# Fitting a helical minibinder to an HTH cro/C1-type domain

A protein surface that mixes greasy side chains with charges and backbone polar groups poses a double problem: a binder must cover the hydrocarbon without stranding the polar atoms. The target here, an HTH cro/C1-type domain-containing protein, presents such a surface to a 94-residue minibinder.

Target sequence: MALKTRMKEYRARYQMSQEDLAGLVGVRRETIGNLEKGRYNPSLKLAMDIARVFETTVEELFWFTEE

Starting binder: MLLSDLEVAEKLYEIVKKAVEKAEGLSASEQKVIWLEAKEKIREVVEENGLPEYGINAIEFLEEAANEKDERKSFTIVKSIAVFFKLLVIALSS

The predicted pose of the binder on its target:
């Protein structure tokens, strides 16, 4: 099971760097980078805050794939 | 004796999933009643099981959804909670 995200796509739409998004949601840039790589599962608060920045949903941003 | 993390996540998922199903297509004022009922059910589980942070956060977001005047935004908040708990159950089941 691997966590997948569309965060990089959404950041590009809003012309945001990882650092820009990290600042908006109150985390370090490395936290955003690792999340985009699917290296860990976000907290509920982090997932919701990111979805809110992009005016989208957790469903649009995160999912698991079987491999 | 406390429930396991997986058991708690499953209970929270079922509470929020049922709330979303009941609320779909309703006005913001109708949704508010449903969100507040779900919040109280989640509070009971959380208080009996060590105050898990994701449960506390869900309560806070349900309160926010209940105060949201736009039914689409309100519904989206709670749908996102449901999806998060579904993902949490998957992660804990691995």
């Amino acid at each position: 099971m691997a966590l997948k995200t569309r965060m990089k796509e959404y950041r590009a739409r809003y012309q945001m760097s990882q650092e820009d998004l990290a600042g908006l949601v109150g985390v370090r840039r490395e936290t955003i980078g690792n999340l985009e790589k699917g290296r860990y599962n976000p907290s509920l608060k982090l997932a919701m805050d990111i979805a809110r920045v992009f005016e989208t949903t957790v469903e649009e941003l995160f999912w698991f794939t079987e491999e | 004796m406390l429930l396991s993390d997986l058991e708690v996540a499953e209970k929270l998922y079922e509470i929020v999933k049922k709330a979303v199903e009941k609320a779909e297509g309703l006005s913001a004022s109708e949704q508010k009643v449903i969100w507040l009922e779900a919040k109280e059910k989640i509070r009971e589980v959380v208080e009996e099981n060590g105050l898990p942070e994701y449960g506390i956060n869900a309560i806070e977001f349900l309160e926010e959804a209940a105060n949201e005047k736009d039914e689409r935004k309100s519904f989206t908040i709670v749908k996102s909670i449901a999806v998060f708990f579904k993902l949490l159950v998957i992660a804990l089941s691995s």

The binder's third helix lies against target Leu44, Lys45, Met48 and Arg52. Its fourth helix runs past target Met48, Val58 and Glu59 to the aromatic stretch of Phe62, Trp63 and Phe64.

All structures and outcomes here are computed predictions, and none has been tested by experiment. Each mutant carries one swap in the binder and is compared with the parent sequence, the best design up to that point.

## Leu87Val

Binder Leu87, in the fourth helix, rests against target Phe62, Trp63 and Phe64. Swapping it for valine is predicted to be very harmful, and leucine stays. Of those partners, valine reaches only Phe64. The shorter side chain probably leaves part of the aromatic patch uncovered.

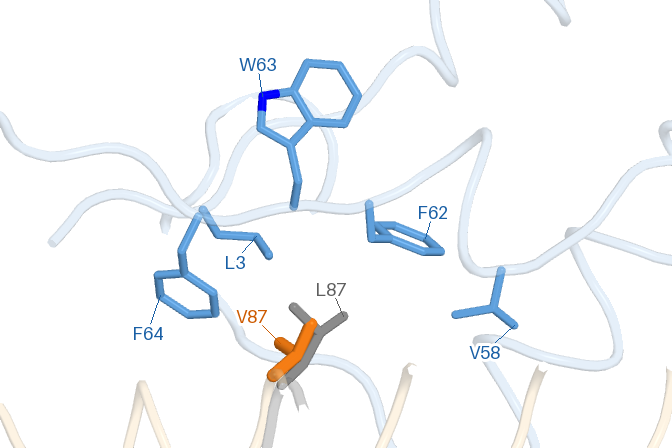
Leu87Val near target Phe62, Trp63 and Phe64, with the old side chain gray, the new one orange and target residues blue. These views use one predicted model apiece and draw its polar contacts as dashes; the text counts only contacts that most of the models share.

## Ser94Gln

Ser94, in the loop that ends the binder, only grazes target Met1. Glutamine here is predicted to be helpful, and this mutant becomes the parent sequence. Gln94 lies against Met1 and hydrogen-bonds to its backbone. A larger side chain may simply make fuller contact than serine can.

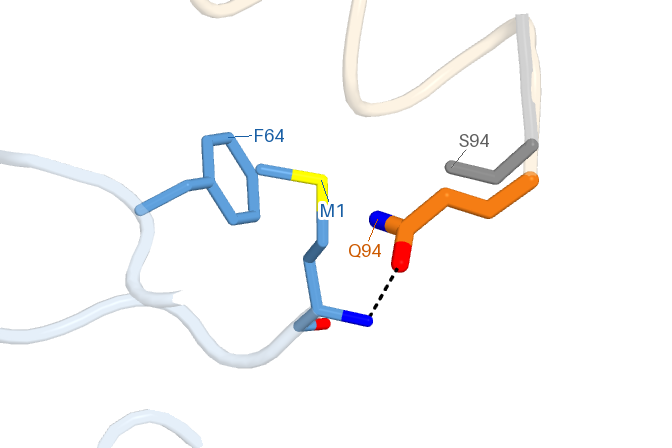
Ser94Gln beside target Met1 and Phe64.

## Ile90Pro

Near the end of the fourth helix, binder Ile90 contacts target Met1 and Phe64. The proline swap is predicted to be severely harmful and is discarded. Pro90 keeps Met1 but loses Phe64, while binder Ala91 also leaves Phe64 and Gln94 loses its hold on Met1. Proline lacks the backbone NH needed for helical hydrogen bonding, so a distorted helix end could explain the spreading damage.

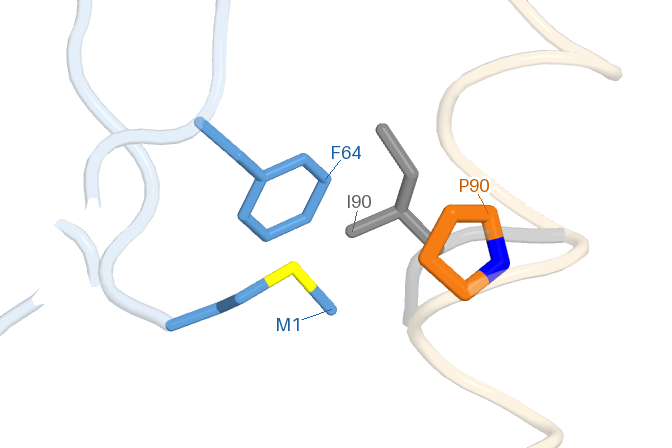
Ile90Pro with target Met1 and Phe64.

## Phe84Trp

Binder Phe84 sits midway along the fourth helix, against target Ser43 and Leu44. Tryptophan is predicted to be helpful and joins the parent sequence. It keeps both contacts and adds a hydrogen bond to the backbone of target Pro42. The indole ring offers a broad nonpolar face together with an NH donor, which likely suits a spot where a leucine adjoins an available carbonyl.

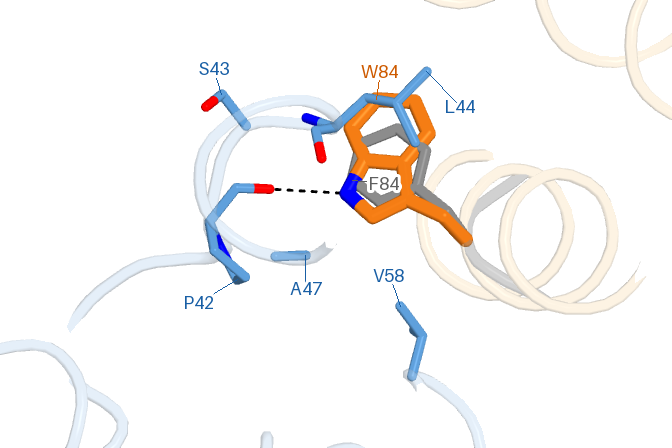
Phe84Trp among target Pro42, Ser43, Leu44, Ala47 and Val58.

## Tyr54Ile

Tyr54, in the binder's third helix, makes only glancing contact with target Leu44. A swap to isoleucine is predicted to be harmful, so tyrosine remains. Ile54 is just as peripheral, and the contacts do not explain the loss. The ring may support the binder's own structure in a way that a branched aliphatic group cannot.

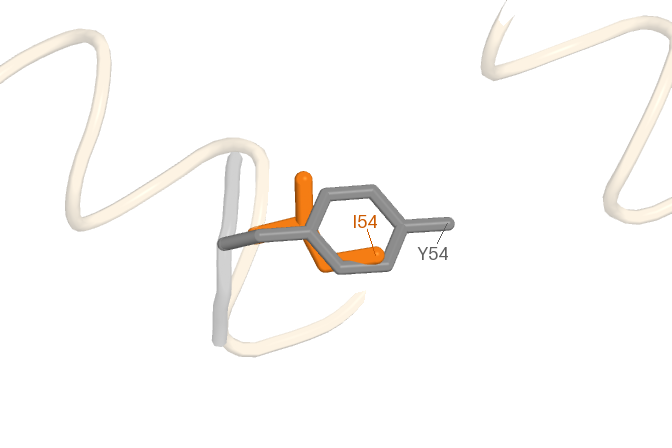
Tyr54Ile, with no target residue near enough to be drawn.

## Ser80Asn

In the fourth helix, binder Ser80 touches target Met48 and Val58 and hydrogen-bonds to the Val58 backbone. The asparagine mutant is predicted to be helpful and takes over as the parent sequence. Its partners and backbone hydrogen bond are the same, so the reason is uncertain. The larger amide may fill the space better or bond at a more favorable angle.

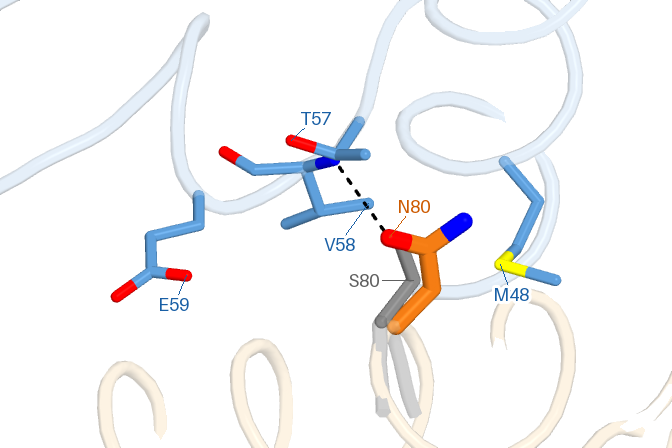
Ser80Asn alongside target Met48, Thr57, Val58 and Glu59.

## Tyr54Phe

This swap removes the hydroxyl from binder Tyr54, still at the fringe of target Leu44. It is predicted to be harmless, but without a gain the parent sequence stands. Phe54 likewise only brushes Leu44. Taken with the isoleucine mutant, this suggests that the ring matters and the hydroxyl is dispensable.

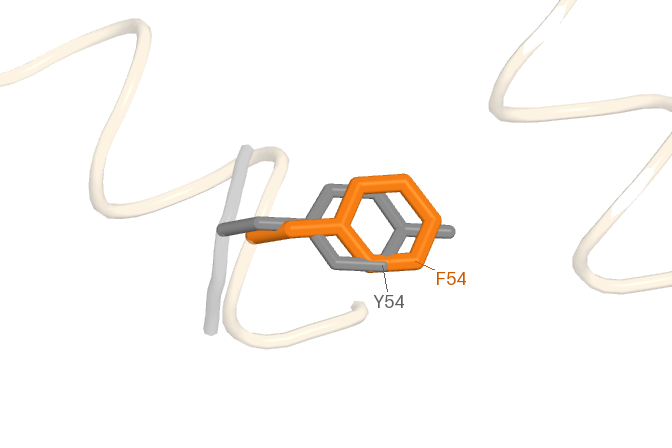
Tyr54Phe, shown without target residues because none lies close enough.

## Ala91Ser

Binder Ala91, late in the fourth helix, nestles against target Phe64. Serine is predicted to be neutral and is not adopted. It preserves that contact and gains a hydrogen bond to target Asn41. A new hydrogen bond need not pay: it may only replace one to water, and serine favors a helix less than alanine does.

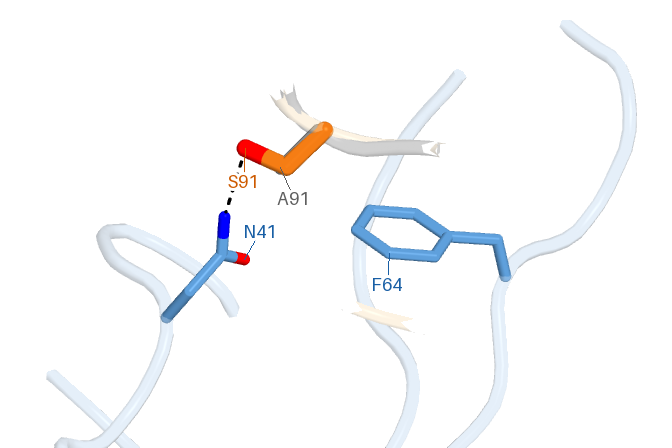
Ala91Ser near target Asn41 and Phe64.

## Lys79Arg

From the fourth helix, binder Lys79 scarcely reaches target Glu59. The prediction for arginine is harmless but no better, so lysine is retained. Arg79 does form a salt bridge with Glu59. The cost of shedding water and ordering a flexible side chain may cancel the attraction.

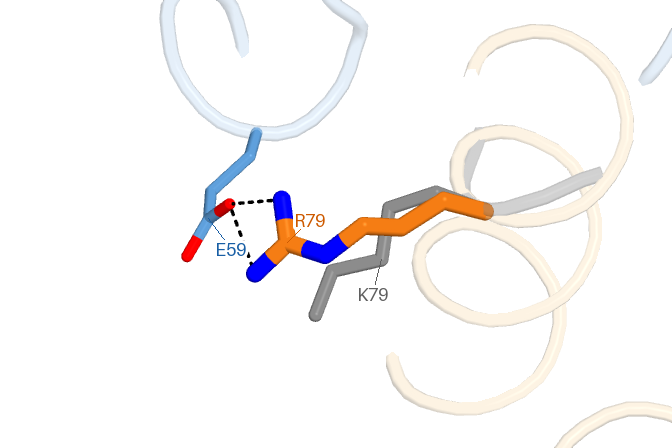
Lys79Arg with target Glu59.

## Ile81Tyr

Binder Ile81, also in the fourth helix, lightly touches target Leu44 and Met48. Introducing tyrosine is predicted to be very harmful, and the swap is dropped. The mutant cannot be placed reliably on the target, so its contacts are unknown. A bulky ring may crowd the interface or the binder's neighboring helices.

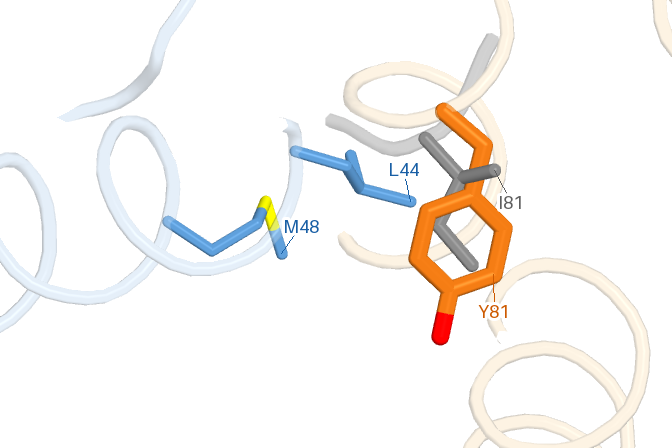
Ile81Tyr near target Leu44 and Met48.

## Val83Leu

Val83, in the binder's fourth helix, fits against target Val58 and Glu59. Leucine is predicted to be strongly harmful, leaving the parent sequence unchanged. Leu83 meets the same residues, so the contacts alone give no explanation. One possibility is that the space is tight and the longer side chain pushes the helix away.

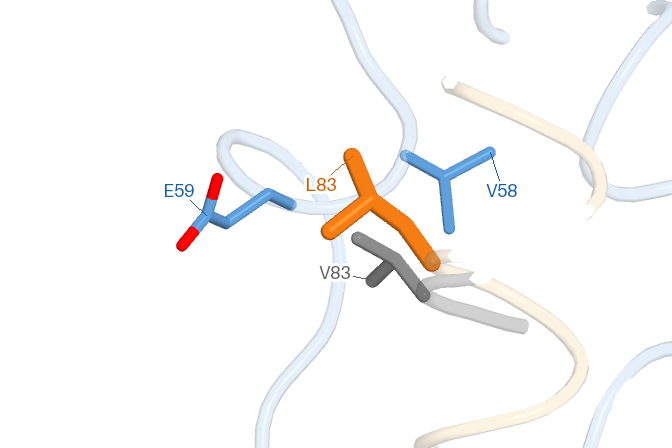
Val83Leu beside target Val58 and Glu59.

## Gln94Asn

Binder Gln94 contacts target Met1 and hydrogen-bonds to its backbone. Shortening it to asparagine is predicted to be harmless, with no advantage, and glutamine is kept. Asn94 still lies against Met1 but lacks the hydrogen bond. The earlier gain over serine therefore probably owes more to contact with Met1 than to that bond.

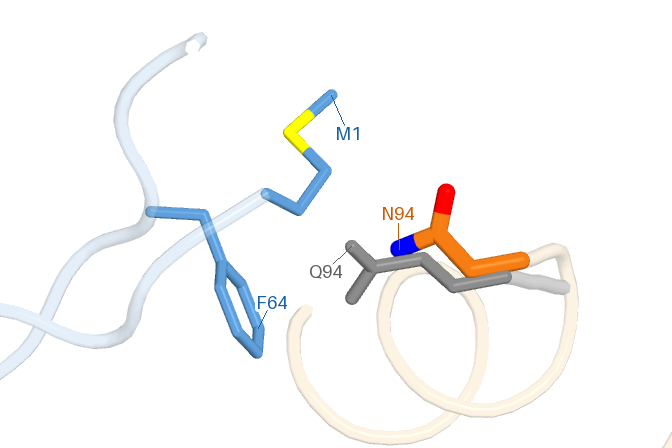
Gln94Asn with target Met1 and Phe64.

## Ile77Val

In the current parent sequence, Ile77 of the fourth helix only skims target Met48 and Arg52. Trimming it to valine is predicted to be neutral, and isoleucine stays. Val77 makes the same faint contacts, so the missing carbon apparently contributes little.

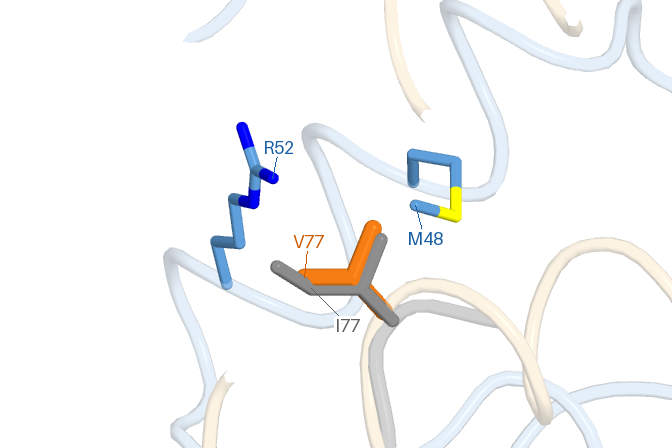
Ile77Val near target Met48 and Arg52.

## Phe61Asp

Binder Phe61 extends from the third helix across target Leu44, Lys45 and Met48. Aspartate is predicted to be severely harmful and is rejected. No dependable arrangement of the complex emerges. Although Lys45 might seem to invite an acid, the swap probably strips the cover from Leu44 and Met48 and puts a charge against hydrocarbon.

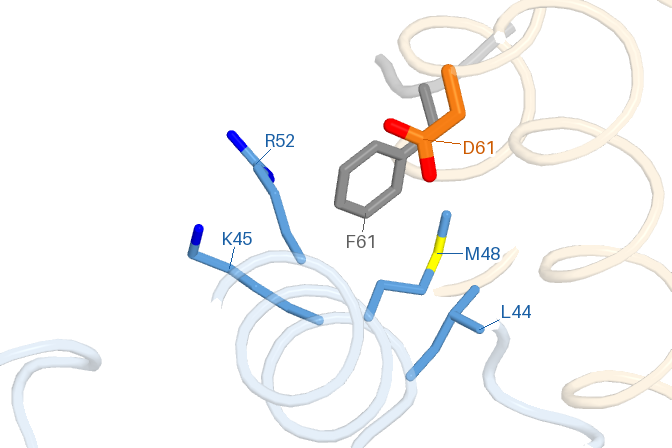
Phe61Asp with target Leu44, Lys45, Met48 and Arg52.

## Asn57Tyr

Asn57, in the binder's third helix, now has only marginal contact with target Leu44 and Lys45. A tyrosine swap is predicted to be harmless, though no improvement, and is not carried forward. The ring settles against Lys45. Added contact with a flexible lysine at the edge of the site seems to be worth little.

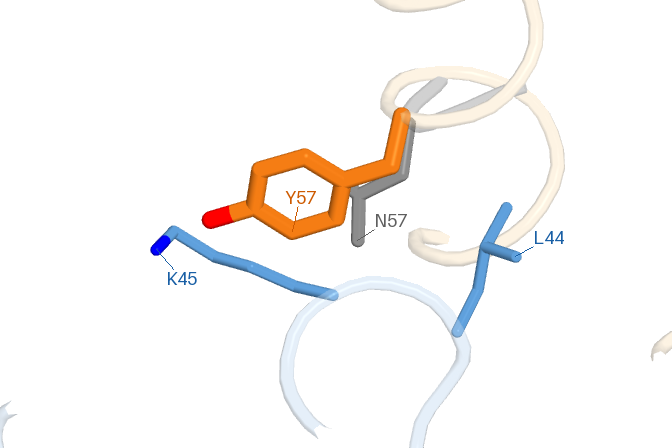
Asn57Tyr beside target Leu44 and Lys45.

## Trp84Asp

Binder Trp84 covers target Ser43 and Leu44 and hydrogen-bonds to the Pro42 backbone. Replacing it with aspartate is predicted to be very harmful, so tryptophan remains. The mutant's position on the target becomes uncertain. Aspartate lacks the nonpolar face shared by phenylalanine and tryptophan, and its carboxylate cannot donate a hydrogen bond to a carbonyl, which likely accounts for the loss.

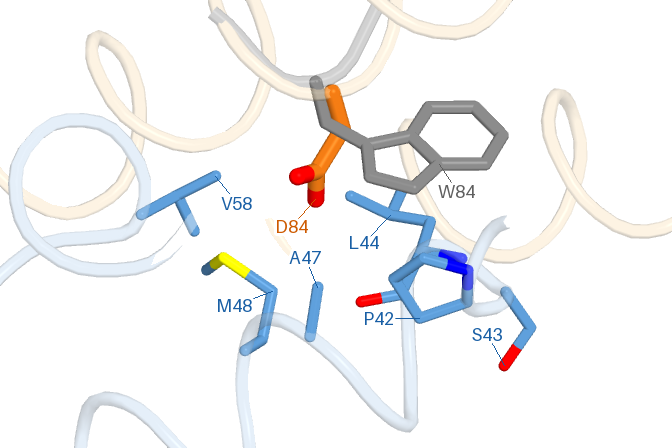
Trp84Asp laid onto the earlier design's pose, among target Pro42, Ser43, Leu44, Ala47, Met48 and Val58.

## The resulting design

The best design combines Ser94Gln, Phe84Trp and Ser80Asn. It is predicted to be far better than the starting binder, and its interface is modelled with confidence.

Final binder: MLLSDLEVAEKLYEIVKKAVEKAEGLSASEQKVIWLEAKEKIREVVEENGLPEYGINAIEFLEEAANEKDERKSFTIVKNIAVWFKLLVIALSQ

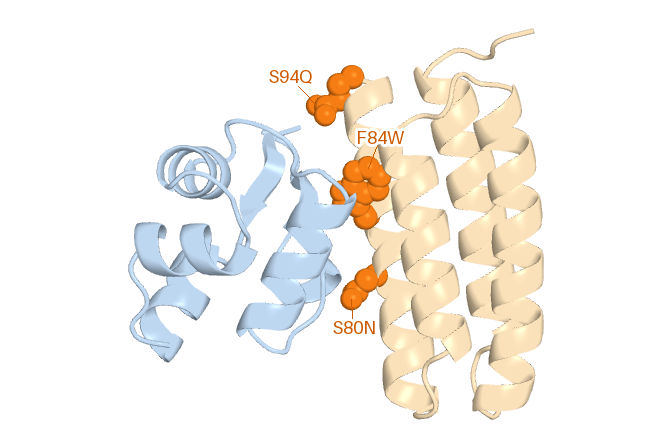
The whole final complex, with the target pale blue, the binder pale orange and the side chains that differ from the start as orange spheres.

## What this target wants from a binder

The predictions favor a well-fitted nonpolar interface. Binder Phe61 covers target Leu44 and Met48, Leu87 reaches target Phe62 and Phe64, and Ile90 contacts target Met1 and Phe64. Size matters in both directions: position 87 favors leucine over valine, whereas position 83, against target Val58 and Glu59, favors valine over leucine.

The favored swaps all lie beside target backbone. Tryptophan at binder position 84 combines aromatic cover with a hydrogen bond to target Pro42, asparagine at 80 bonds to target Val58, and either glutamine or asparagine at 94 serves against target Met1. Binder Glu64 keeps a salt bridge to target Arg52 in the final model, though no swap tests its value.

The predictions argue against aspartate at binder positions 61 and 84, proline at 90, tyrosine at 81 and isoleucine in place of the ring at 54. Positions 57, 77, 79 and 91 tolerate the swaps tried but gain nothing from them, even where a new hydrogen bond or salt bridge appears.